A designed minibinder against YbaB, mutation by mutation

The target is the nucleoid-associated protein YbaB from Mycobacteriaceae, and the binder is a 71-residue minibinder.

Target sequence: MSEVDEVLRENLSPKALGVLQTARAVQAAGAELSDAVAAVREDACSPEGDVWACADGQGFLTALMIDDAAMSRYTVEELEDVISDALVDASGRGQAAGEAVLGKLDEKIKDLDLSSLDS

Starting binder sequence: QLDIKIFGGSSKFLDIILPYIKKGNKKIHILVIQKKKNANPEYKKEIEERLKEFFDDDDDIDIDIEFIIID

Backbone model:
């Protein structure tokens, strides 16, 4: 909360203050959503447990671990496939969790709209 | 932020993972653990060049690559 916002609150008419407060609630919900999507962490392991990948709510990679055992276990082509499968799996799980976060925001916005129905 | 931890390896893993790297990343930390007999001094340079090429339009990215050599 900034000092500018506090000054505006003190100097606005009741109607204008209500509009400002509603806009801030929408902005806060959007920021909360963005943070929640970015905070999603979904992981996947290879069948042997030697490749681990983690993705966020947009499906982007946040962590990748490749164990030394993988270097002995696989040919280069097999290792590429194992890594790709783990990435696809983690990314897909991340995106699904991010979509669930979007569903929660939709409910929040509907609840917010209901509580401000006199607009 | 992206954190990568790899035992040994080659730079080819970058071809696989680049599509999953967000262009808006501010920091990438890569930890490479190599056995002494398998150490490749050119590997760090390859990773740096590949990532610099990928992020060419983003001069705010902090790329930190650490190498640990073990027996």
């Amino acid at each position: 909360m900034s000092e500018v916002d506090e000054v505006l609150r003190e100097n606005l008419s009741p109607k204008a203050l209500g509009v400002l407060q509603t806009a801030r609630a929408v902005q806060a919900a959007g920021a909360e959503l963005s943070d929640a999507v970015a905070a999603v962490r979904e992981d996947a392991c290879s069948p042997e447990g030697d490749v681990w990948a983690c993705a966020d709510g947009q499906g982007f990679l946040t962590a990748l671990m490749i164990d030394d055992a993988a270097m002995s276990r696989y040919t280069v082509e097999e290792l590429e496939d194992v890594i790709s499968d783990a990435l696809v799996d983690a990314s897909g799980r991340g995106q699904a969790a991010g979509e669930a976060v979007l569903g929660k925001l939709d409910e929040k916005i509907k609840d917010l709209d209901l509580s401000s129905l006199d607009s | 932020q992206l954190d990568i931890k790899i035992f040994g390896g080659s730079s080819k893993f970058l071809d696989i993972i680049l599509p999953y790297i967000k262009k808006g990343n501010k920091k990438i930390h890569i930890l490479v653990i190599q056995k002494k007999k398998n150490a490749n001094p050119e590997y760090k340079k390859e990773i740096e060049e590949r990532l610099k090429e990928f992020f060419d339009d983003d001069d705010d990215i902090d790329i930190d690559i650490e190498f640990i050599i073990i027996d």

Every structure and every verdict on binding below comes from computational prediction; none of it has been measured.

The first mutant carries Asp3Gly + Lys5Tyr, both in the binder's first strand. Asp3 makes backbone hydrogen bonds with Thr62 and Leu64 in a target strand. Lys5 does the same with Leu64 and Ile66, and its side chain lies against Met65. The pair probably impairs predicted binding, so the starting design remains the working design. Gly3 keeps its backbone bonds, and Tyr5 still covers Met65 but loses the bond with Ile66. Nearby, the binder's Ile4 and Ile6 lose their packing on Leu64 and Ile66. Glycine's flexibility may loosen the strand, though the two mutations cannot be separated.

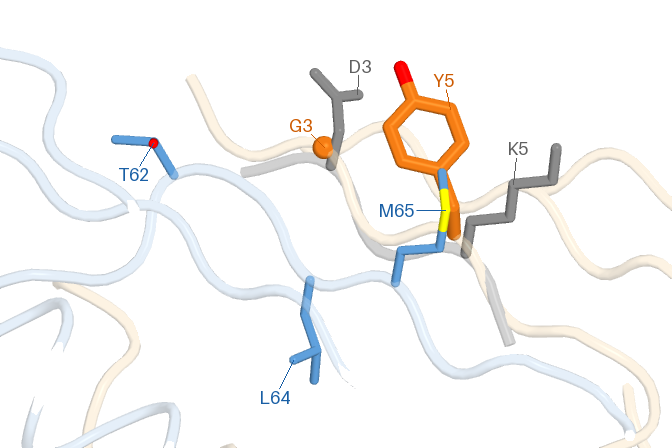
Close-up of Asp3Gly and Lys5Tyr, with the old side chains in gray, the new ones in orange and target residues Thr62, Leu64 and Met65 in blue. Dashes in these pictures mark polar contacts in a single prediction; a bond that most other predictions lack is treated as absent in the text.

Another mutant combines Ile16Tyr + Ile21Tyr + Lys22Ile. Ile16, on the binder's first helix, packs against Glu80, Ile83 and Ser84 of a target helix. In the loop after it, Ile21 lightly contacts Phe60, while Lys22 hydrogen-bonds to Gln58 and covers Phe60. In this mutant the modelled interaction with the target is severely weakened, and the working design is unchanged. The prediction gives no reliable placement for the new residues, so their contacts cannot be read. One plausible factor is that tyrosine is too bulky for the space Ile16 fills.

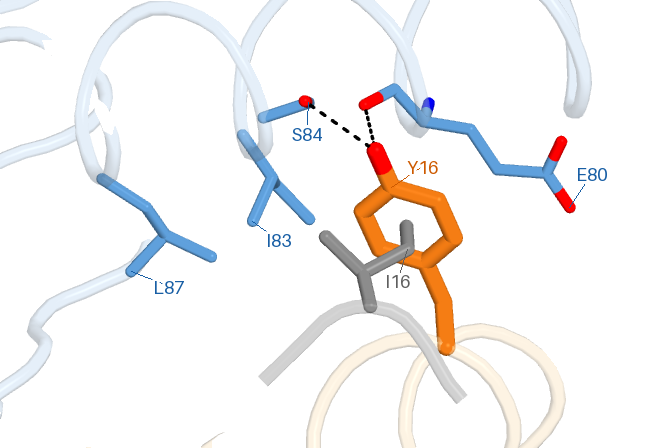
Close-up of Ile16Tyr, with target residues Glu80, Ile83, Ser84 and Leu87.

The Asp3Thr + Ile6Ala + Ile16Leu mutant changes two strand residues and one helix residue. Asp3 contributes backbone bonds with Thr62 and Leu64, Ile6 packs on Ile66, and Ile16 rests on Glu80, Ile83 and Ser84. Introducing the three together is predicted to raise affinity for the target, and all three enter the working design. Thr3 keeps the backbone bonds, Ala6 still meets Ile66, and Leu16 holds Glu80 and Ile83 but not Ser84. Ile17 also loses its packing on Leu87. The contacts therefore do not explain the gain; removing a negative charge at position 3 may contribute.

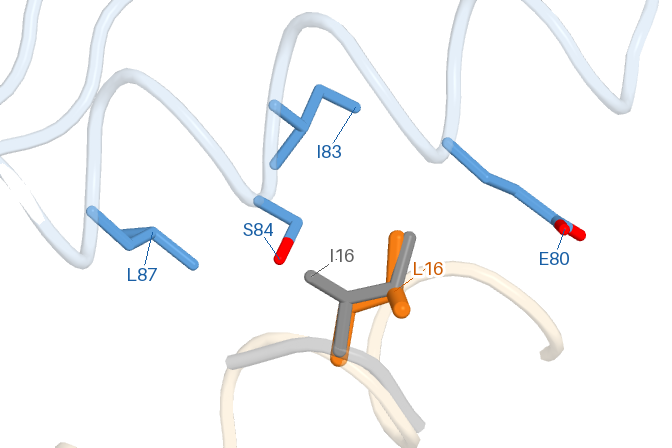
Close-up of Ile16Leu, with target residues Glu80, Ile83, Ser84 and Leu87.

Ala6Val + Phe7His + Pro19Ala comes next. Ala6 packs on Ile66. Phe7, at the end of the strand, has a backbone bond with Ile66 and sets its ring against Asp67 and Asp68. Pro19, on the helix, lightly contacts Phe60. The combination probably impairs predicted binding badly, and none of it is kept. No dependable pose emerges, so the new contacts are unknown. Histidine is more polar than phenylalanine and may fill its place less well, but any of the three could be responsible.

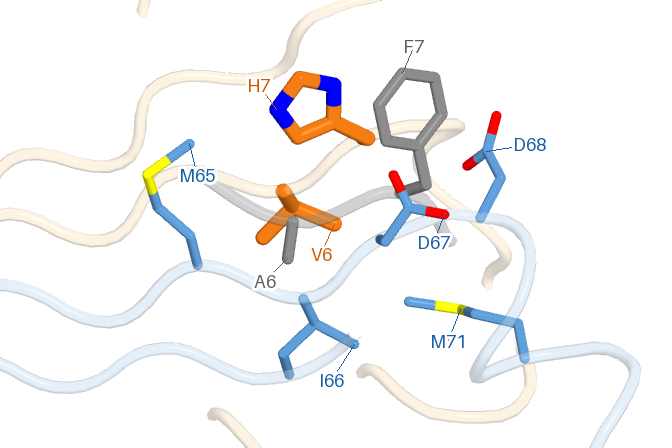
Close-up of Ala6Val and Phe7His, with target residues Met65, Ile66, Asp67, Asp68 and Met71.

Phe13Glu + Ile17Val + Pro19His alters one face of the helix. Phe13 lightly contacts Ile83, Ile17 does the same with Leu61, Leu64 and Leu87, and Pro19 with Phe60. In this mutant the computed interaction with the target is greatly weakened, and the working design stands. The model does not settle on a trustworthy arrangement. A likely contributor is Glu13, which would place a charge near greasy Ile83.

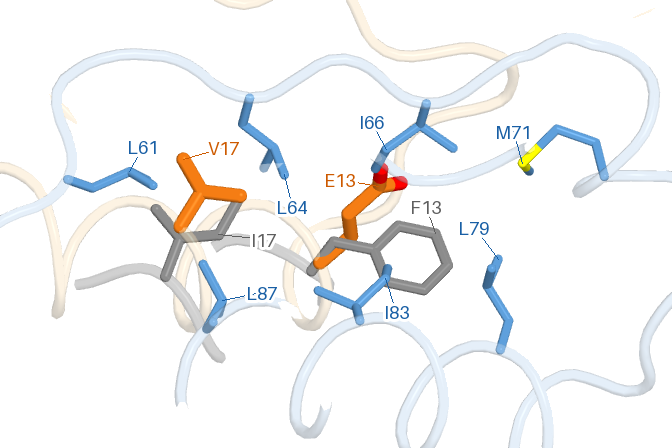
Close-up of Phe13Glu and Ile17Val, the mutant laid onto the earlier design's pose, with target residues Leu61, Leu64, Ile66, Met71, Leu79, Ile83 and Leu87.

The Phe7Glu + Phe13Gly mutant removes two aromatic rings. Phe7 bonds through its backbone with Ile66 and packs on Asp67 and Asp68; Phe13 brushes Ile83. Introducing this pair is predicted to lower affinity for the target sharply, so both phenylalanines stay. Again the pose is too uncertain to read contacts from. Glu7 would bring a negative charge close to two aspartates, a probable source of repulsion, while Gly13 has no side chain to offer.

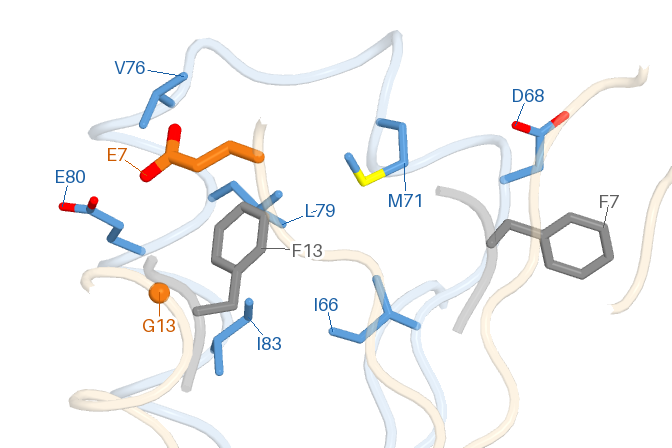
Close-up of Phe7Glu and Phe13Gly, the mutant laid onto the earlier design's pose, with target residues Ile66, Asp68, Met71, Val76, Leu79, Glu80 and Ile83.

Ala6Trp + Phe7Ile + Gly9Trp + Lys22Met spans the strand and two loops. Ala6 packs on Ile66, and Phe7 bonds with Ile66 and covers Asp67 and Asp68. Gly9 lightly contacts Met71; Lys22 hydrogen-bonds to Gln58 and covers Phe60. Together they probably impair predicted binding, and the working design is retained. Trp6 only grazes Ile66, while Ile7 reaches Met71 but loses its backbone bond. Trp9 finds no lasting contact, and Met22 keeps Phe60 without the bond to Gln58. Tryptophan's bulk at position 6 may disturb the strand.

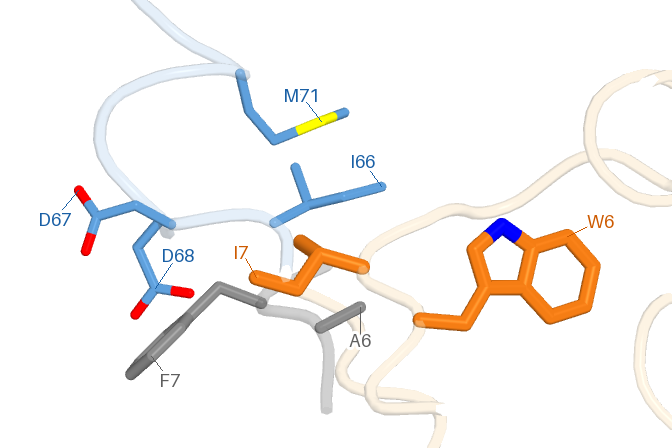
Close-up of Ala6Trp and Phe7Ile, with target residues Ile66, Asp67, Asp68 and Met71.

Phe7Tyr + His29Asn pairs an interface residue with one in the second strand. Phe7 has its backbone bond with Ile66 and packs on Asp67 and Asp68; His29 has no steady target contact. In this mutant the predicted interaction with the target is strengthened, and both mutations join the working design. Tyr7 preserves all of Phe7's contacts, Asn29 remains away from the target, and Phe13 now packs on Glu80. Tyrosine retains the ring and adds a polar hydroxyl, which may suit the aspartates nearby.

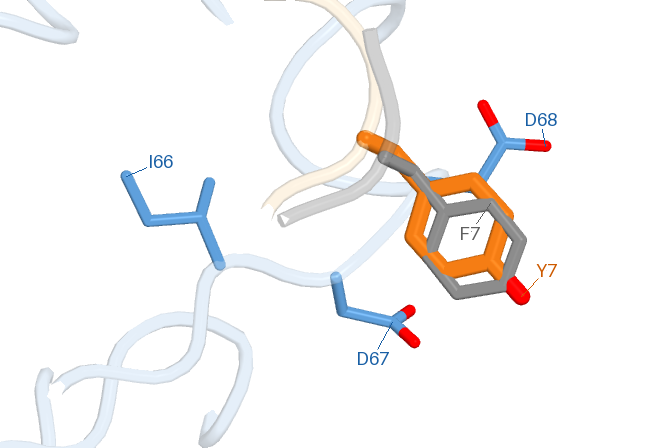
Close-up of Phe7Tyr, with target residues Ile66, Asp67 and Asp68.

In the Pro19Trp + Ile21Phe + Lys22Arg + Lys35Arg mutant, Pro19 and Ile21 start with light contacts to Phe60. Lys22 hydrogen-bonds to Gln58 and packs on Phe60, and Lys35, in the second strand, forms a salt bridge with Asp68. Introducing the set is predicted to lower affinity for the target by a large margin, and it is dropped. The model places none of the new residues reliably. Both arginines keep the positive charge, so charge loss is not the cause; added bulk around Phe60 is one possibility.

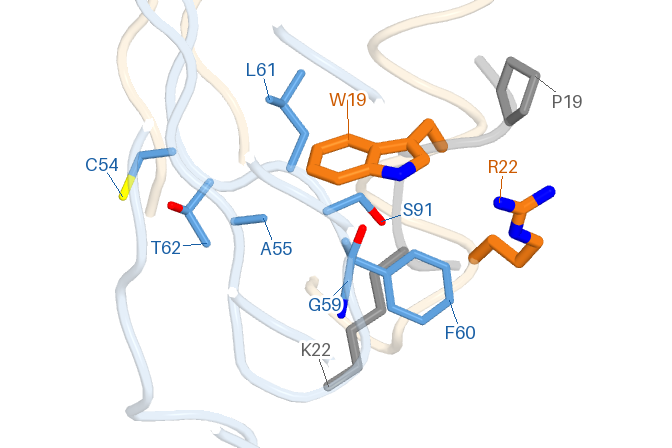
Close-up of Pro19Trp and Lys22Arg, the mutant laid onto the earlier design's pose, with target residues Cys54, Ala55, Gly59, Phe60, Leu61, Thr62 and Ser91.

Gly8Tyr + Tyr20Phe follows. Gly8, in a loop, lightly contacts Met71. Tyr20, on the helix, has a backbone bond with Leu61 and packs on Leu87 and Ser91. The pair probably makes no real difference to predicted binding, and the working design is left as it was. Tyr8 gains packing on Ile66, Met71, Leu79 and Ile83, and Phe20 keeps its contacts and adds Val88. Phe13, however, moves from Leu79, Glu80 and Ile83 to Leu64 and Ile66, so gains and losses may offset each other.

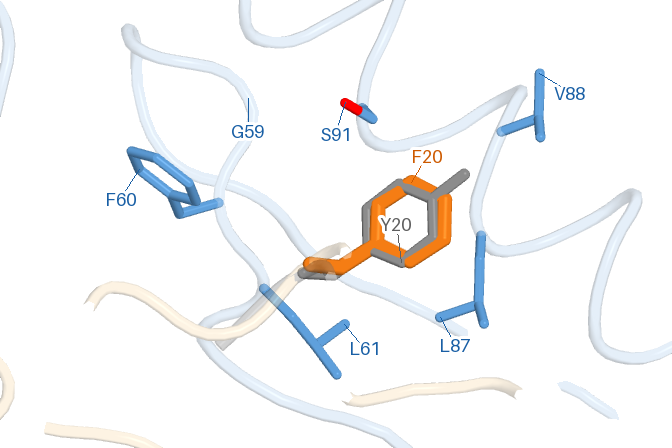
Close-up of Tyr20Phe, with target residues Gly59, Phe60, Leu61, Leu87, Val88 and Ser91.

The Gln1Ser + Asn25Glu + Val32Ile + Lys35Asp mutant works mostly at the margins. Gln1 lightly contacts Thr62, Asn25 and Val32 have no steady contact, and Lys35 forms the salt bridge with Asp68. In this mutant the modelled interaction with the target is strengthened, and all four mutations are carried forward. Ser1 keeps its light contact, and Asp35 makes no steady one. Losing a salt bridge does not explain a gain, and the contacts do not show where it comes from.

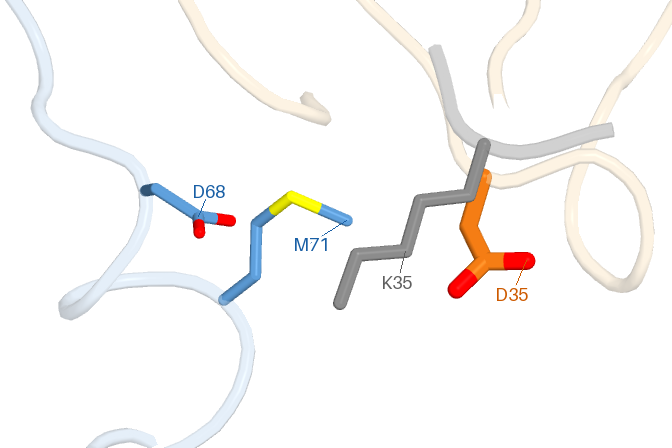
Close-up of Lys35Asp, with target residues Asp68 and Met71.

Leu2Asp + Thr3Asp + Ile17Phe + Ile21Val touches strand, helix and loop. Leu2 packs on Leu61 and Thr62, Thr3 bonds through its backbone with Thr62 and Leu64, Ile17 packs on Leu64, and Ile21 brushes Phe60. Introducing these four is predicted to lower affinity for the target greatly, and the working design does not change. No credible pose is available. Asp2 would put a charge where Leu2 had greasy contact with Leu61, a likely but unisolated problem.

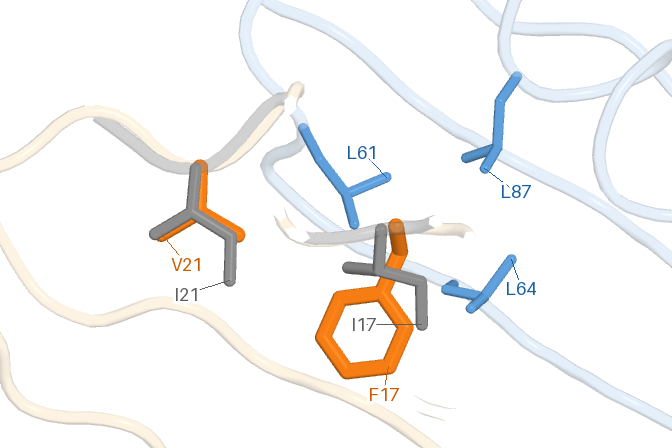
Close-up of Ile17Phe and Ile21Val, with target residues Leu61, Leu64 and Leu87.

Ile4Met + Ile21Val is a milder pair. Ile4 packs on Leu64 from the first strand, and Ile21 lightly contacts Phe60. The two probably impair predicted binding, so both isoleucines stay. Met4 and Val21 keep those contacts, and Lys5 now packs on Met65, yet Tyr7 loses its backbone bond with Ile66. Methionine's more flexible side chain may hold the strand less firmly.

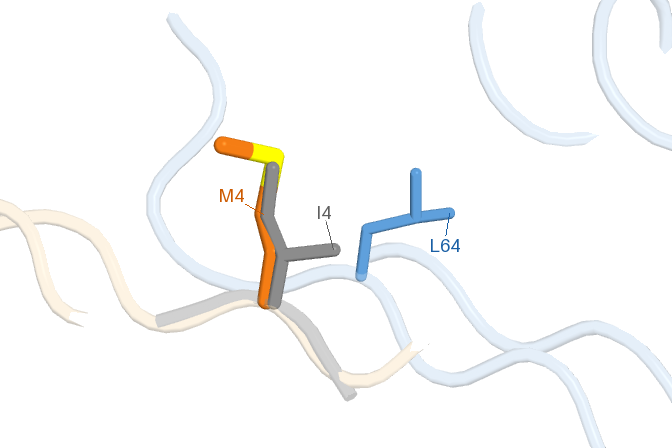
Close-up of Ile4Met, with target residue Leu64.

Thr3Leu + Gly8Ile + Tyr20Phe revisits familiar positions. Thr3 has backbone bonds with Thr62 and Leu64, Gly8 brushes Met71, and Tyr20 bonds with Leu61 and packs on Leu87 and Ser91. In this mutant the computed interaction with the target is much weakened, and the mutations are discarded. Leu3, Ile8 and Phe20 all keep those contacts, and Phe20 adds Val88. The contacts therefore leave the large loss unexplained.

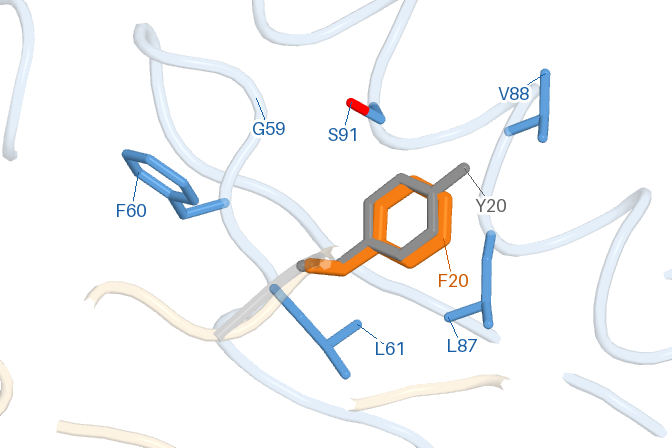
Close-up of Tyr20Phe, with target residues Gly59, Phe60, Leu61, Leu87, Val88 and Ser91.

Gly9Pro + Leu14Ile + Ile28Val + Ile65Val involves residues that all lack steady target contact: one in a loop, one on the helix and two in strands. Introducing them is predicted to raise affinity for the target, and all four become part of the working design. Pro9 gains a light contact with Leu79, the others remain away from the target, and Ile17 loses its packing on Leu64. Proline's rigidity may steady the loop, but no variant tests it alone.

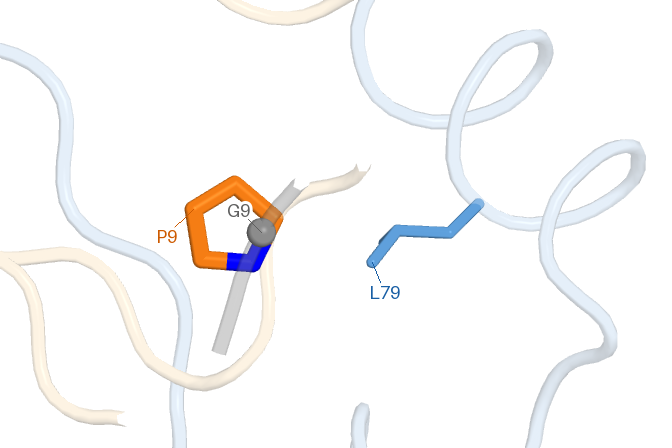
Close-up of Gly9Pro, with target residue Leu79.

Lys5Tyr + Gly8Ile + Lys22Met changes the strand and both flanking loops. Lys5 has backbone bonds with Leu64 and Ile66 and packs on Met65. Gly8 lightly contacts Met71 and Leu79, and Lys22 forms a salt bridge with Asp56 while covering Phe60. The trio probably impairs predicted binding severely, and the working design is kept. Tyr5 retains all of Lys5's contacts, Ile8 keeps only Met71, and Phe13 gains Ile66. Met22 still covers Phe60 but, being uncharged, cannot pair with Asp56, which may account for part of the loss.

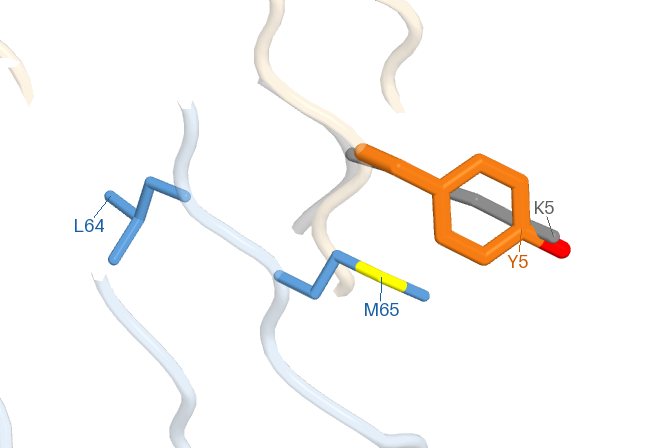
Close-up of Lys5Tyr, with target residues Leu64 and Met65.

The best design overall is therefore the one completed by Gly9Pro + Leu14Ile + Ile28Val + Ile65Val. It is predicted to bind far better than the starting design, with a confidently modelled interface.

Final binder sequence: SLTIKAYGPSSKFIDLILPYIKKGEKKVNILIIQDKKNANPEYKKEIEERLKEFFDDDDDIDIDVEFIIID

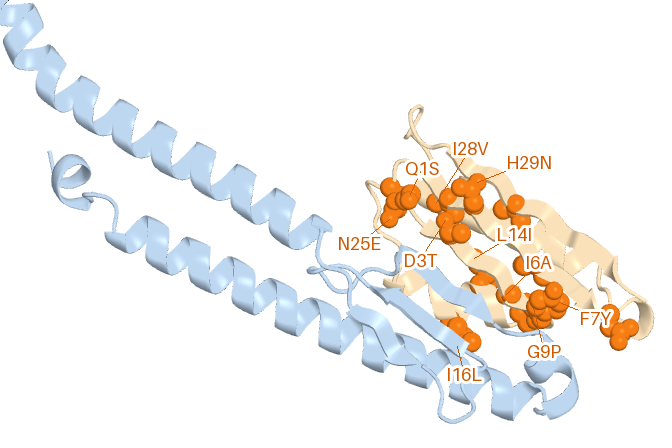
The whole final complex, with the target in pale blue, the binder in pale orange and the side chains that differ from the start as orange spheres.

What this target wants, according to the predictions, is a binder strand paired with its own strand from Thr62 to Ile66, and a helix resting on its greasy helical surface. In the strand, binder positions 3, 5 and 7 supply backbone bonds. Leu2 and Ile4 provide greasy contact with Leu61 and Leu64. Position 3 favors threonine over the alternatives tried, and position 5 favors lysine over tyrosine, though always in combination with other changes. Position 6 favors small alanine; valine and tryptophan appear only in losing combinations. Position 7 favors tyrosine, with phenylalanine workable, while histidine, glutamate and isoleucine all accompany losses.

On the helix, the predictions favor Phe13, Leu16 and Ile17 facing Leu61, Leu64, Glu80 and Ile83, and they speak against charge at position 13 or tyrosine at 16. Tyr20 packs on Leu87 and Ser91; phenylalanine there is tolerated in one combination and part of a large loss in another. Lys22 suits Asp56 and Phe60, and each replacement tried coincides with a loss. The salt bridge from Lys35 to Asp68 appears dispensable. The sensible course is to avoid acids against the greasy patches and bulk at position 6, and to remember that most of these lessons come from mutations made together.